# Side-chain edits in a minibinder against shikimate kinase AroL

The site on bacterial shikimate kinase AroL poses a mixed chemical problem: nonpolar side chains lie among arginines and exposed backbone, so a binder must bury greasy surface while satisfying the polar groups beside it. All structures and outcomes here are computed, and no binding has been measured.

Target sequence: MNDHTRPVRRVYLVGPRASGKTTVGKALAARTGWNFEDTDATLTASAGMTVEQIVEREGWEGFRRRETEALRATLGHDGLVVATGGGMVLAEENRRMLRDGGLVAYLCGSVDLLAGRLARAPLAAQRPSLT

Starting 93-residue minibinder: QNSSYYKKELKVGDLTVEFFYDEDEDEDLEDADFEIKIIFLNPPNAKNFPSDEEPIEYSIKFSKEEFESIDWTEEFITEQVVDVLQAFIEANQ

Backbone model:
């Protein structure tokens, strides 16, 4: 029984920067008793550098390499909620690790980005302006 | 066509919440005029990501009366989303 379910040991929150990944991620971790991690915070702490410093010194290729390494490190820990950087899903290797590593939940942050790849139908023609 | 769908966004702190409204096609969902949508990119039973398989869309639904009366704080929206995510974790242990 229940052969159609897999244990969820980690949750990865993906989506654009303004999508609430950190807020939701921290609340989920608190609710479940799981740990919370932000991959951008992990990679900057490991490097001893800001994102801007990493890009200046190592280029975007260096940043993406460090991002992949931060993601890979999460696979060694159960009971983890992970907020990922907005570009995490761009690399094929990262997508494979996410798929194998846990439940991947997209938190919508922008109509333009959401409309581009996965949930195109239906897209409403009107949105209210909140500013 | 899909011009009868209206999509509204509400920004609360760091959250962007999408609401869908379809007055013309709401015959079977009269109590569910507005939704918070969470998209699971790797369905619980699938091993492929990204895949040709469709993502699972999960909707937290609110009637129009609820939508207009709720105090849409970051805390409230976060609780709604976290309730769903926690339920998915528990269902797949």
């Amino acid at each position: 029984m229940n052969d159609h379910t897999r244990p969820v040991r980690r949750v990865y929150l993906v989506g654009p920067r303004a999508s609430g990944k950190t807020t939701v991620g921290k609340a989920l971790a608190a609710r479940t008793g799981w740990n919370f991690e932000d991959t951008d915070a992990t990679l900057t702490a490991s490097a001893g550098m800001t994102v801007e410093q990493i890009v200046e010194r190592e280029g975007w290729e260096g940043f993406r390499r460090r991002e992949t390494e931060a993601l890979r490190a999460t696979l060694g820990h159960d009971g983890l909620v992970v907020a990922t950087g907005g570009g995490m899903v761009l690399a094929e290797e990262n997508r494979r690790m996410l798929r194998d590593g846990g439940l991947v939940a997209y938190l919508c942050g922008s109509v333009d980005l959401l409309a581009g790849r996965l949930a195109r139908a239906p897209l409403a023609a009107q949105r209210p302006s909140l500013t | 066509q899909n011009s009868s769908y209206y999509k509204k966004e509400l920004k609360v702190g760091d959250l962007t919440v999408e609401f869908f409204y379809d007055e013309d096609e709401d015959e079977d969902l009269e109590d569910a005029d507005f939704e918070i949508k969470i998209i699971f990119l790797n369905p619980p039973n699938a091993k492929n990501f990204p895949s040709d398989e469709e993502p699972i869309e999960y909707s937290i639904k609110f009637s129009k009366e609820e939508f207009e009366s709720i105090d849409w704080t970051e805390e409230f929206i976060t609780e709604q989303v976290v309730d769903v995510l926690q339920a998915f974790i528990e269902a797949n242990q």

Initially, the binder's second helix lies against target Thr23, Val24, Ala27, Leu28 and Arg31, while its third strand and the following loop hydrogen-bond to the target backbone at Val104 and Tyr106. Each mutant is built on and compared with the template, the best design so far. Edits always refer to binder residues.

## K7F, L41E and D83E

The mutant with K7F, L41E and D83E is predicted to bind far more loosely than the template. It yields no reliable complex. In the template, binder Lys7 contacts target Val111, Leu41 covers target Val104 and Tyr106, and Asp83 pairs with target Arg31. Placing a charge on Leu41's nonpolar footing is a plausible cause, though not an isolated one.

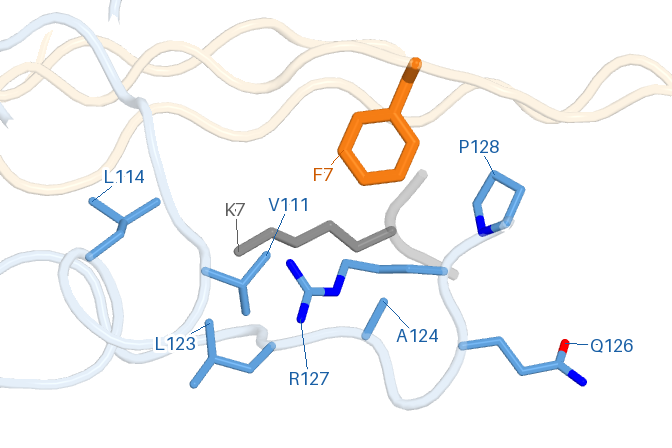
K7F overlaid on the earlier design's pose near target Val111 and Leu114, with the old side chain gray, the new one orange and target residues blue. The close-ups each come from a single predicted structure, whose polar contacts are dashed; some don't hold up in repeat predictions, and the text doesn't count them.

## L10G, K11R and D14A

With L10G, K11R and D14A, we expect binding on par with the template's. Binder positions 10 and 11, in the first strand, make no lasting target contact before or after. The binder shifts, losing position 14's backbone hydrogen bond to target Gly20 and its Glu74 packing against target Thr23, apparently at little cost.

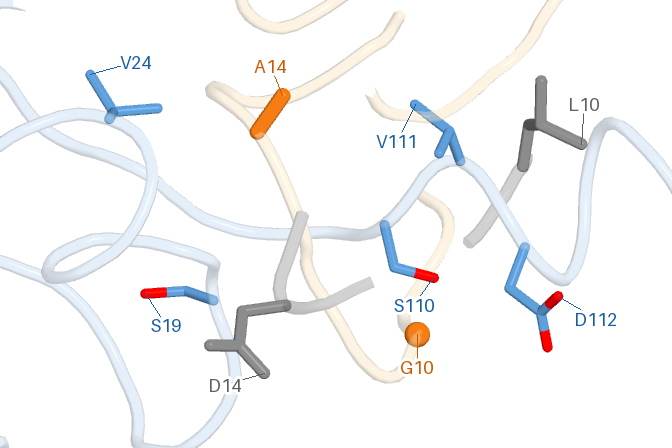
D14A and L10G near target Ser19, Val24 and Val111, with the old binder overlaid on the new pose.

## E9Y, N45D and L85I

Modeling E9Y, N45D and L85I leaves predicted binding essentially unaffected. Binder loop position 9 stays off the target, and position 45 only grazes it. In a shifted pose, helical Ile85 keeps leucine's contact with target Leu28 and adds Val11, consistent with either aliphatic isomer suiting this patch.

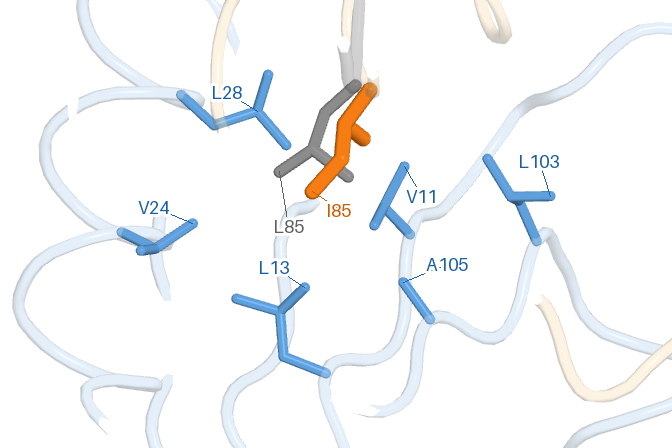
L85I beside target Val11 and Leu28.

## D83V and I89S

Per the model, D83V and I89S move binding sharply downward. No dependable pose emerges. Valine cannot form binder Asp83's salt bridge to target Arg31, and small, polar serine is a poor substitute for Ile89 against target Val11, Leu28 and Trp34. Either loss could be responsible.

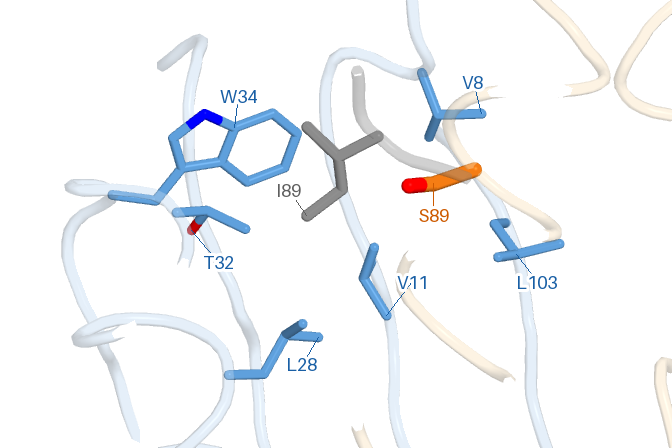
I89S beside target Val11, Leu28 and Trp34.

## D14E, L15F and A46F

The mutant combining D14E, L15F and A46F is a stronger predicted binder than the template. Binder Glu14 trades a backbone hydrogen bond with target Gly20 for a hydrogen bond to Thr23. In the second strand, Phe15 extends leucine's contact with target Gly20 to Ser19 and Val24, while loop residue 46 remains unengaged.

The binder repositions, bringing its residues 16–18 against target Gly109, Ser110 and Val111, but losing its Glu74 hydrogen bond to target Thr23 and its Phe49 packing against target Arg99. Longer reach and a broader nonpolar face may both help. All three edits enter the template.

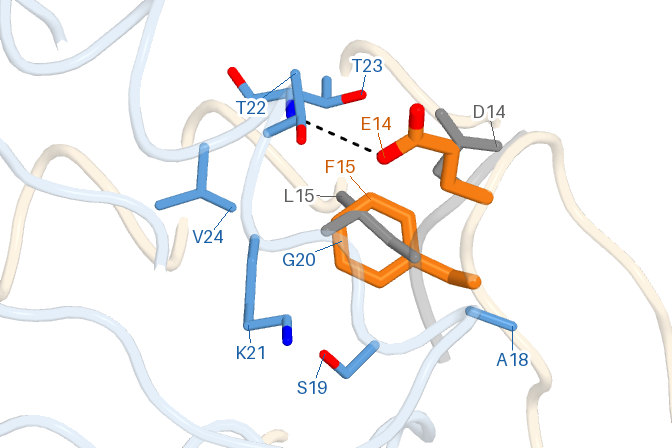
L15F and D14E near target Ser19, Gly20, Thr23 and Val24.

## F20H and Q86W

Against the target, F20H and Q86W make for a binder of about the same predicted strength. Binder loop residue 20, previously marginal, now contacts target Leu114 and forms backbone hydrogen bonds with Leu113 and Ala115. Helical Trp86 still lies against target Arg31 but lacks glutamine's hydrogen bond. These changes may offset each other, or both may matter little.

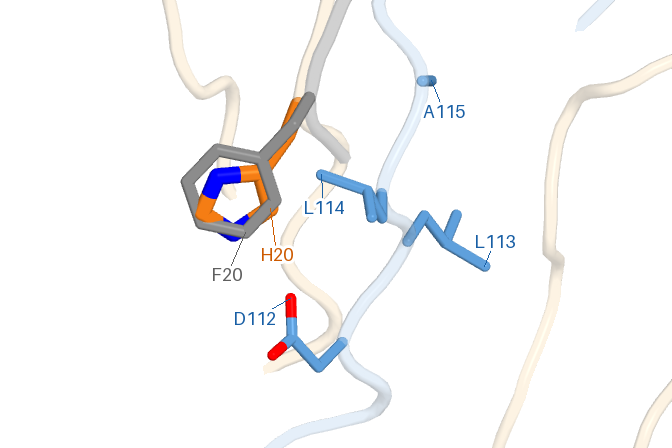
F20H near target Leu113, Leu114 and Ala115, with the old binder overlaid on the new pose.

## A32K, E74T and I89K

The mutant carrying A32K, E74T and I89K is predicted to be a much looser binder. Binder Lys89 keeps contact with target Trp34 but leaves Val11 and Leu28 for Val8 and Thr32, as though its charge were avoiding burial. Binder Thr74 only brushes target Thr23, and position 32 loses a faint contact with target Leu114. The displaced second strand also gives up contacts with target residues 109–111.

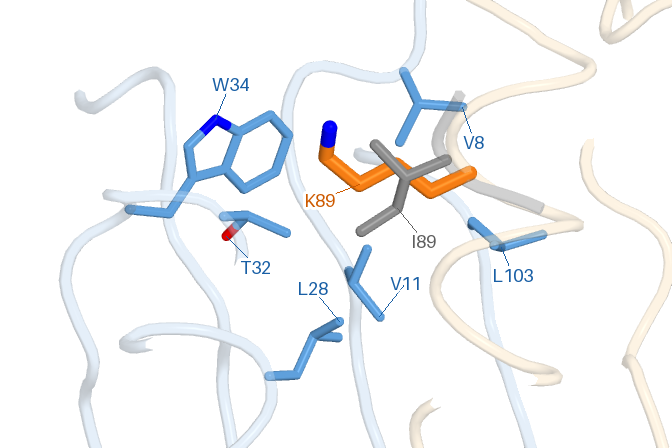
I89K among target Val8, Val11, Leu28, Thr32 and Trp34.

## E18L and N48E

For E18L with N48E, we expect weaker binding than the template's. Binder Leu18 retains the backbone hydrogen bonds to target Val111 and Leu113 but loses glutamate's contact with Ser110, a polar neighbor that leucine may suit less well. Position 48 stays clear of the target. As the binder moves, its Phe15 also leaves target Gly20 and Val24.

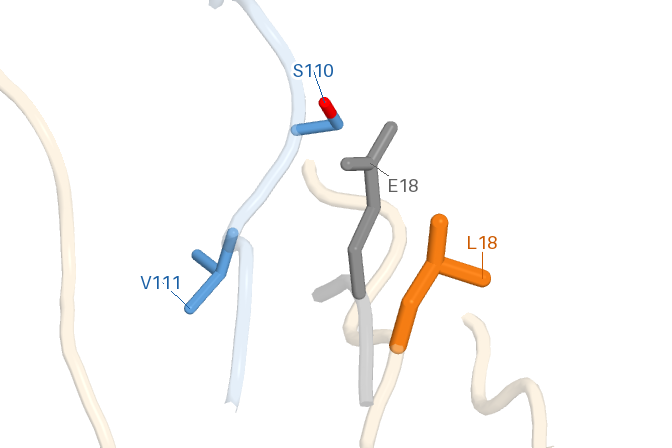
E18L beside target Ser110 and Val111.

## V82E, F88I and Q93S

Together, V82E, F88I and Q93S appear in the model to impair binding severely. The complex cannot be placed reliably. Binder Val82 normally nests among target Val24, Ala27, Leu28 and Arg31, where a carboxylate would probably be costly to bury. The other edits alter Phe88, which merely skims the target, and Gln93, which hydrogen-bonds to the backbone of target Val8.

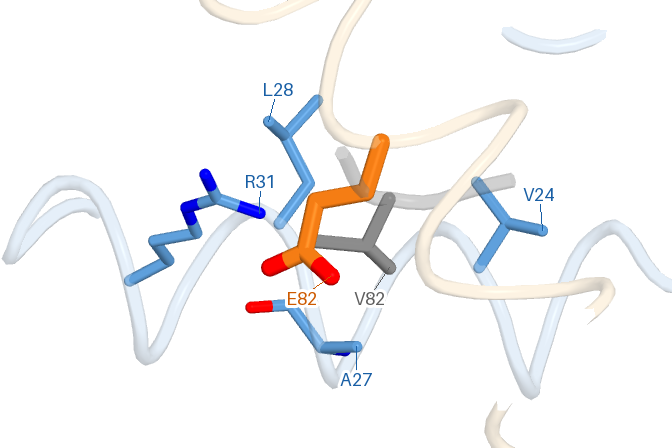
V82E among target Val24, Ala27, Leu28 and Arg31.

## F15E, F19L and F40I

After F15E, F19L and F40I, computed binding falls. Binder residue 15 abandons target Ser19, Gly20 and Val24 and just reaches Arg99. Binder Leu19 loses target Leu113, and Ile40 keeps target Ala105 but not Leu103. The rearranged binder gains contacts with target Cys108 and Leu118, yet loses others at 109–111 and puts its Glu74 near the like-charged target Asp112. Reduced aromatic coverage is a likely explanation.

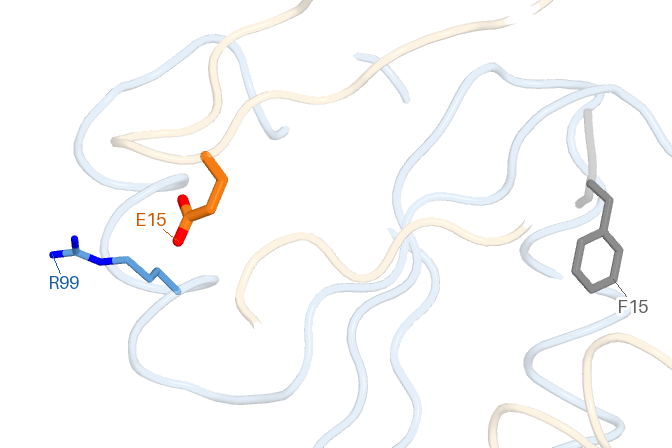
F15E near target Arg99, with the old binder overlaid on the new pose.

## D33N, T78A and V82W

As a variant of the template, the D33N, T78A and V82W mutant is a far weaker predicted binder. No credible arrangement is found. Alanine shortens binder Thr78, which rests on target Thr23 and Val24, and tryptophan probably overfills Val82's niche. Binder Asp33 has only glancing contacts to lose.

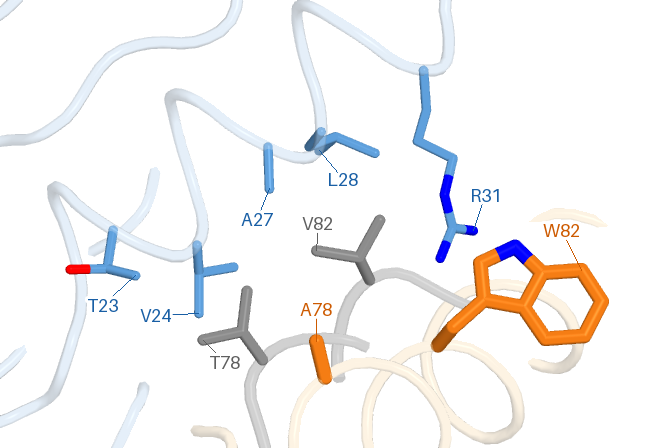
V82W and T78A overlaid on the earlier design's pose near target Thr23, Val24, Leu28 and Arg31.

## E74D and V82I

E74D and V82I make for a worse binder in the prediction. The shorter binder Asp74 no longer reaches target Thr23, whereas Ile82 keeps all of valine's partners. The shifted binder gains a salt bridge from its Glu79 to target Arg31 and a contact from its Asn45 to target Arg6. Lost reach or extra bulk could each explain the decline.

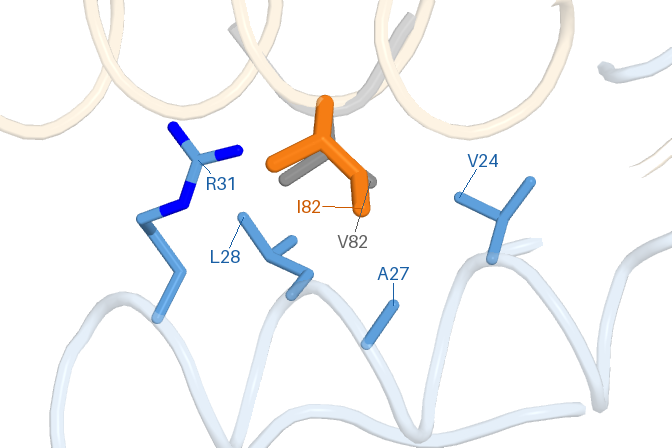
V82I among target Val24, Ala27, Leu28 and Arg31.

## V82D and I89W

With V82D and I89W, the resulting mutant is predicted to bind much more loosely. Its position on the target is unresolved. Aspartate brings charge to binder Val82's largely nonpolar niche, and tryptophan may be too bulky for Ile89's place against target Val11, Leu28 and Trp34.

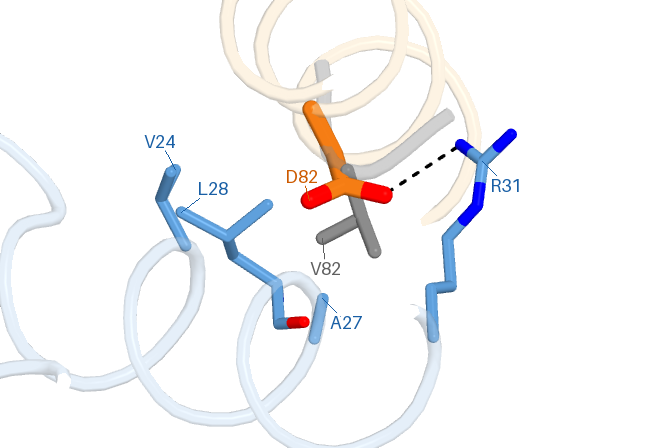
V82D among target Val24, Ala27, Leu28 and Arg31.

## F20M and I89E

For the F20M and I89E mutant, expected binding is far below the template's. The model settles on no trustworthy complex. Binder Phe20 is peripheral and accepts histidine in an earlier mutant, so the likelier cause is a carboxylate in Ile89's hydrophobic seat.

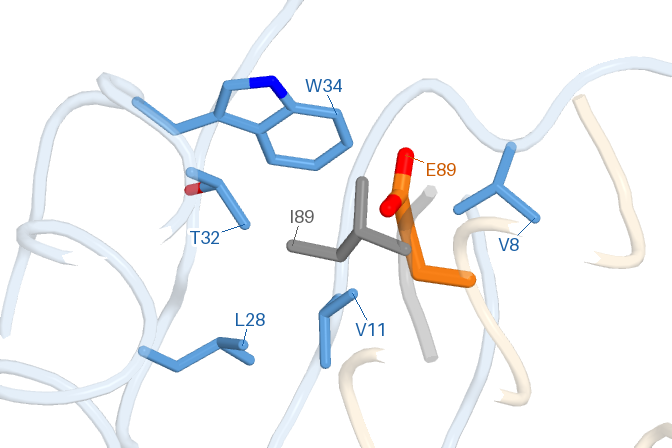
I89E beside target Val11, Leu28 and Trp34.

## A32W and E35Y

The modeled pair A32W and E35Y appears to leave binding about where it was. Binder Trp32 finds no lasting partner, while Tyr35 in the third strand exchanges faint contacts with target Val111 and Asp112 for packing against Leu130. The binder shifts, its Glu14 meeting target Gly20 and its Thr16 losing the backbone bond to target Gly109. Added aromatic surface here brings no evident net benefit.

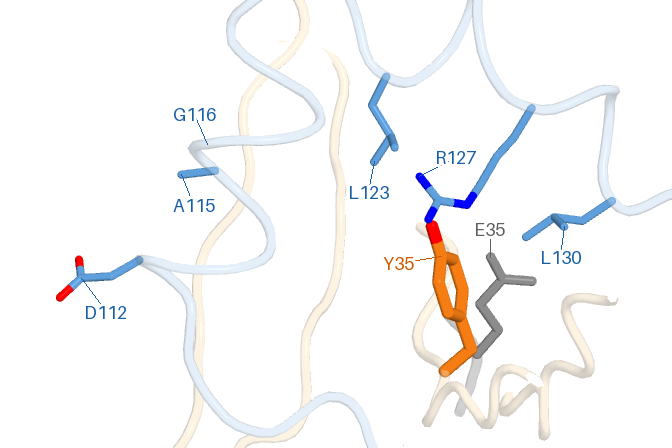
E35Y near target Asp112, Arg127 and Leu130.

## E18Y, T78Y and V82F

Per the model, binding drops steeply after E18Y, T78Y and V82F. No convincing pose remains. Rings replacing binder Thr78 and Val82 probably crowd the helix off target Thr23, Val24 and Leu28, although replacing Glu18 beside target Ser110 may contribute.

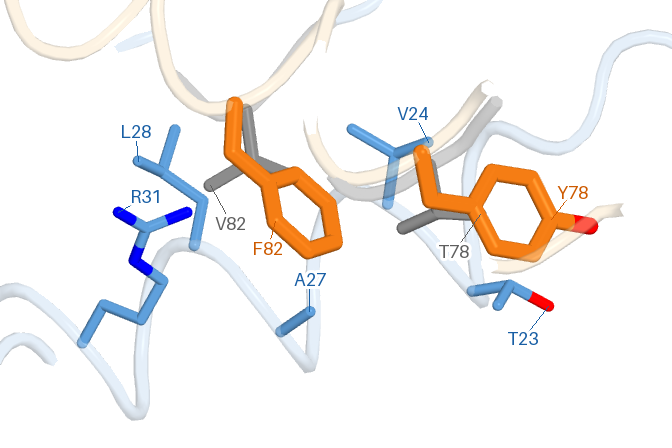
V82F and T78Y near target Thr23, Val24, Leu28 and Arg31.

## N92M and Q93Y

The N92M and Q93Y mutant is a weaker predicted binder than the template. Binder Met92 still touches target Val8 and Tyr93 rests on target Pro7, but both positions lose their hydrogen bonds to that valine's backbone. With the accompanying shift, binder Glu74 regains its bond to target Thr23 and binder Phe67 leaves target Leu113. Nonpolar contact seems a poor exchange for polar anchoring at this terminus.

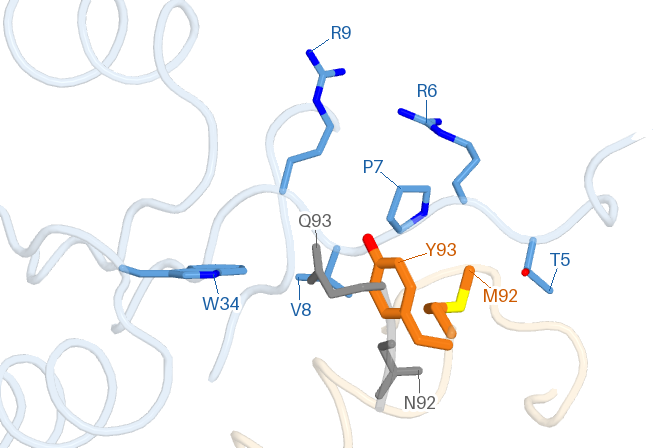
N92M and Q93Y near target Pro7 and Val8.

## E9P and P44G

Against the target, E9P and P44G make for a better predicted binder. Binder Pro9, like the glutamate before it, stays off the target, and Gly44 only just reaches target Thr5, so direct contacts do not explain the gain. Altered loop flexibility may permit the new pose, in which binder Phe20, Ile39 and Leu41 add contacts with target Arg120, Arg127 and Leu130, respectively. Both edits are kept.

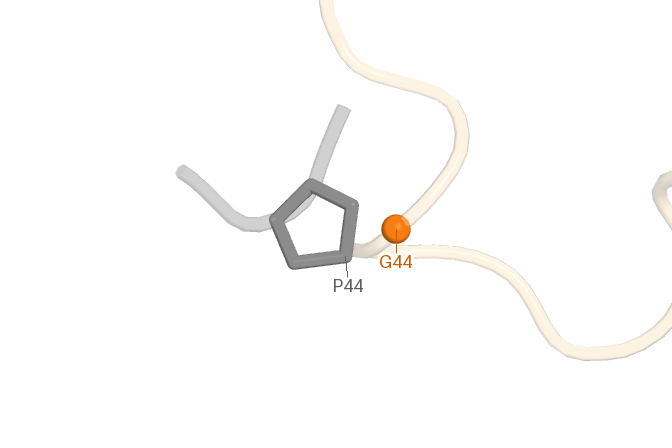
P44G, with no target residue close enough to be drawn.

## The final design and what the target asks of a binder

The best design overall carries E9P, D14E, L15F, P44G and A46F. It is predicted to bind far better than the starting design, with a confidently modeled interface.

Final sequence: QNSSYYKKPLKVGEFTVEFFYDEDEDEDLEDADFEIKIIFLNPGNFKNFPSDEEPIEYSIKFSKEEFESIDWTEEFITEQVVDVLQAFIEANQ

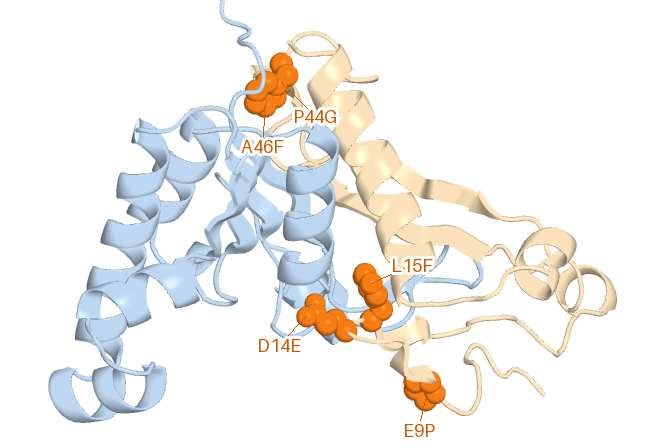
The whole final complex, with the target pale blue, the binder pale orange and side chains that differ from the start as orange spheres.

The predictions favor a helix presenting compact, uncharged side chains: binder Thr78 against target Thr23 and Val24, Val82 among target Val24, Ala27, Leu28 and Arg31, leucine or isoleucine at 85, and Ile89 against target Val11, Leu28 and Trp34. At its margins, they favor keeping binder Glu74 by target Thr23 and Asp83 by target Arg31, with Asn92 and Gln93 bonding to the backbone of target Val8.

Beyond the helix, the favored design pairs backbone with target residues 104–106 and 111–115. It uses binder Phe15, Phe19, Phe40 and Leu41 for nonpolar coverage, Glu14 to reach target Thr23, and Glu18 beside target Ser110. Binder Phe46, initially unengaged, ends up against target residues 6–8, Gly102 and Leu103.

The edits to avoid are charges or large rings at binder positions 82 and 89, serine at 89, and probably charges at 15 and 41. Because every mutant combines edits, these preferences are inferences, firmest where losses recur at the same position.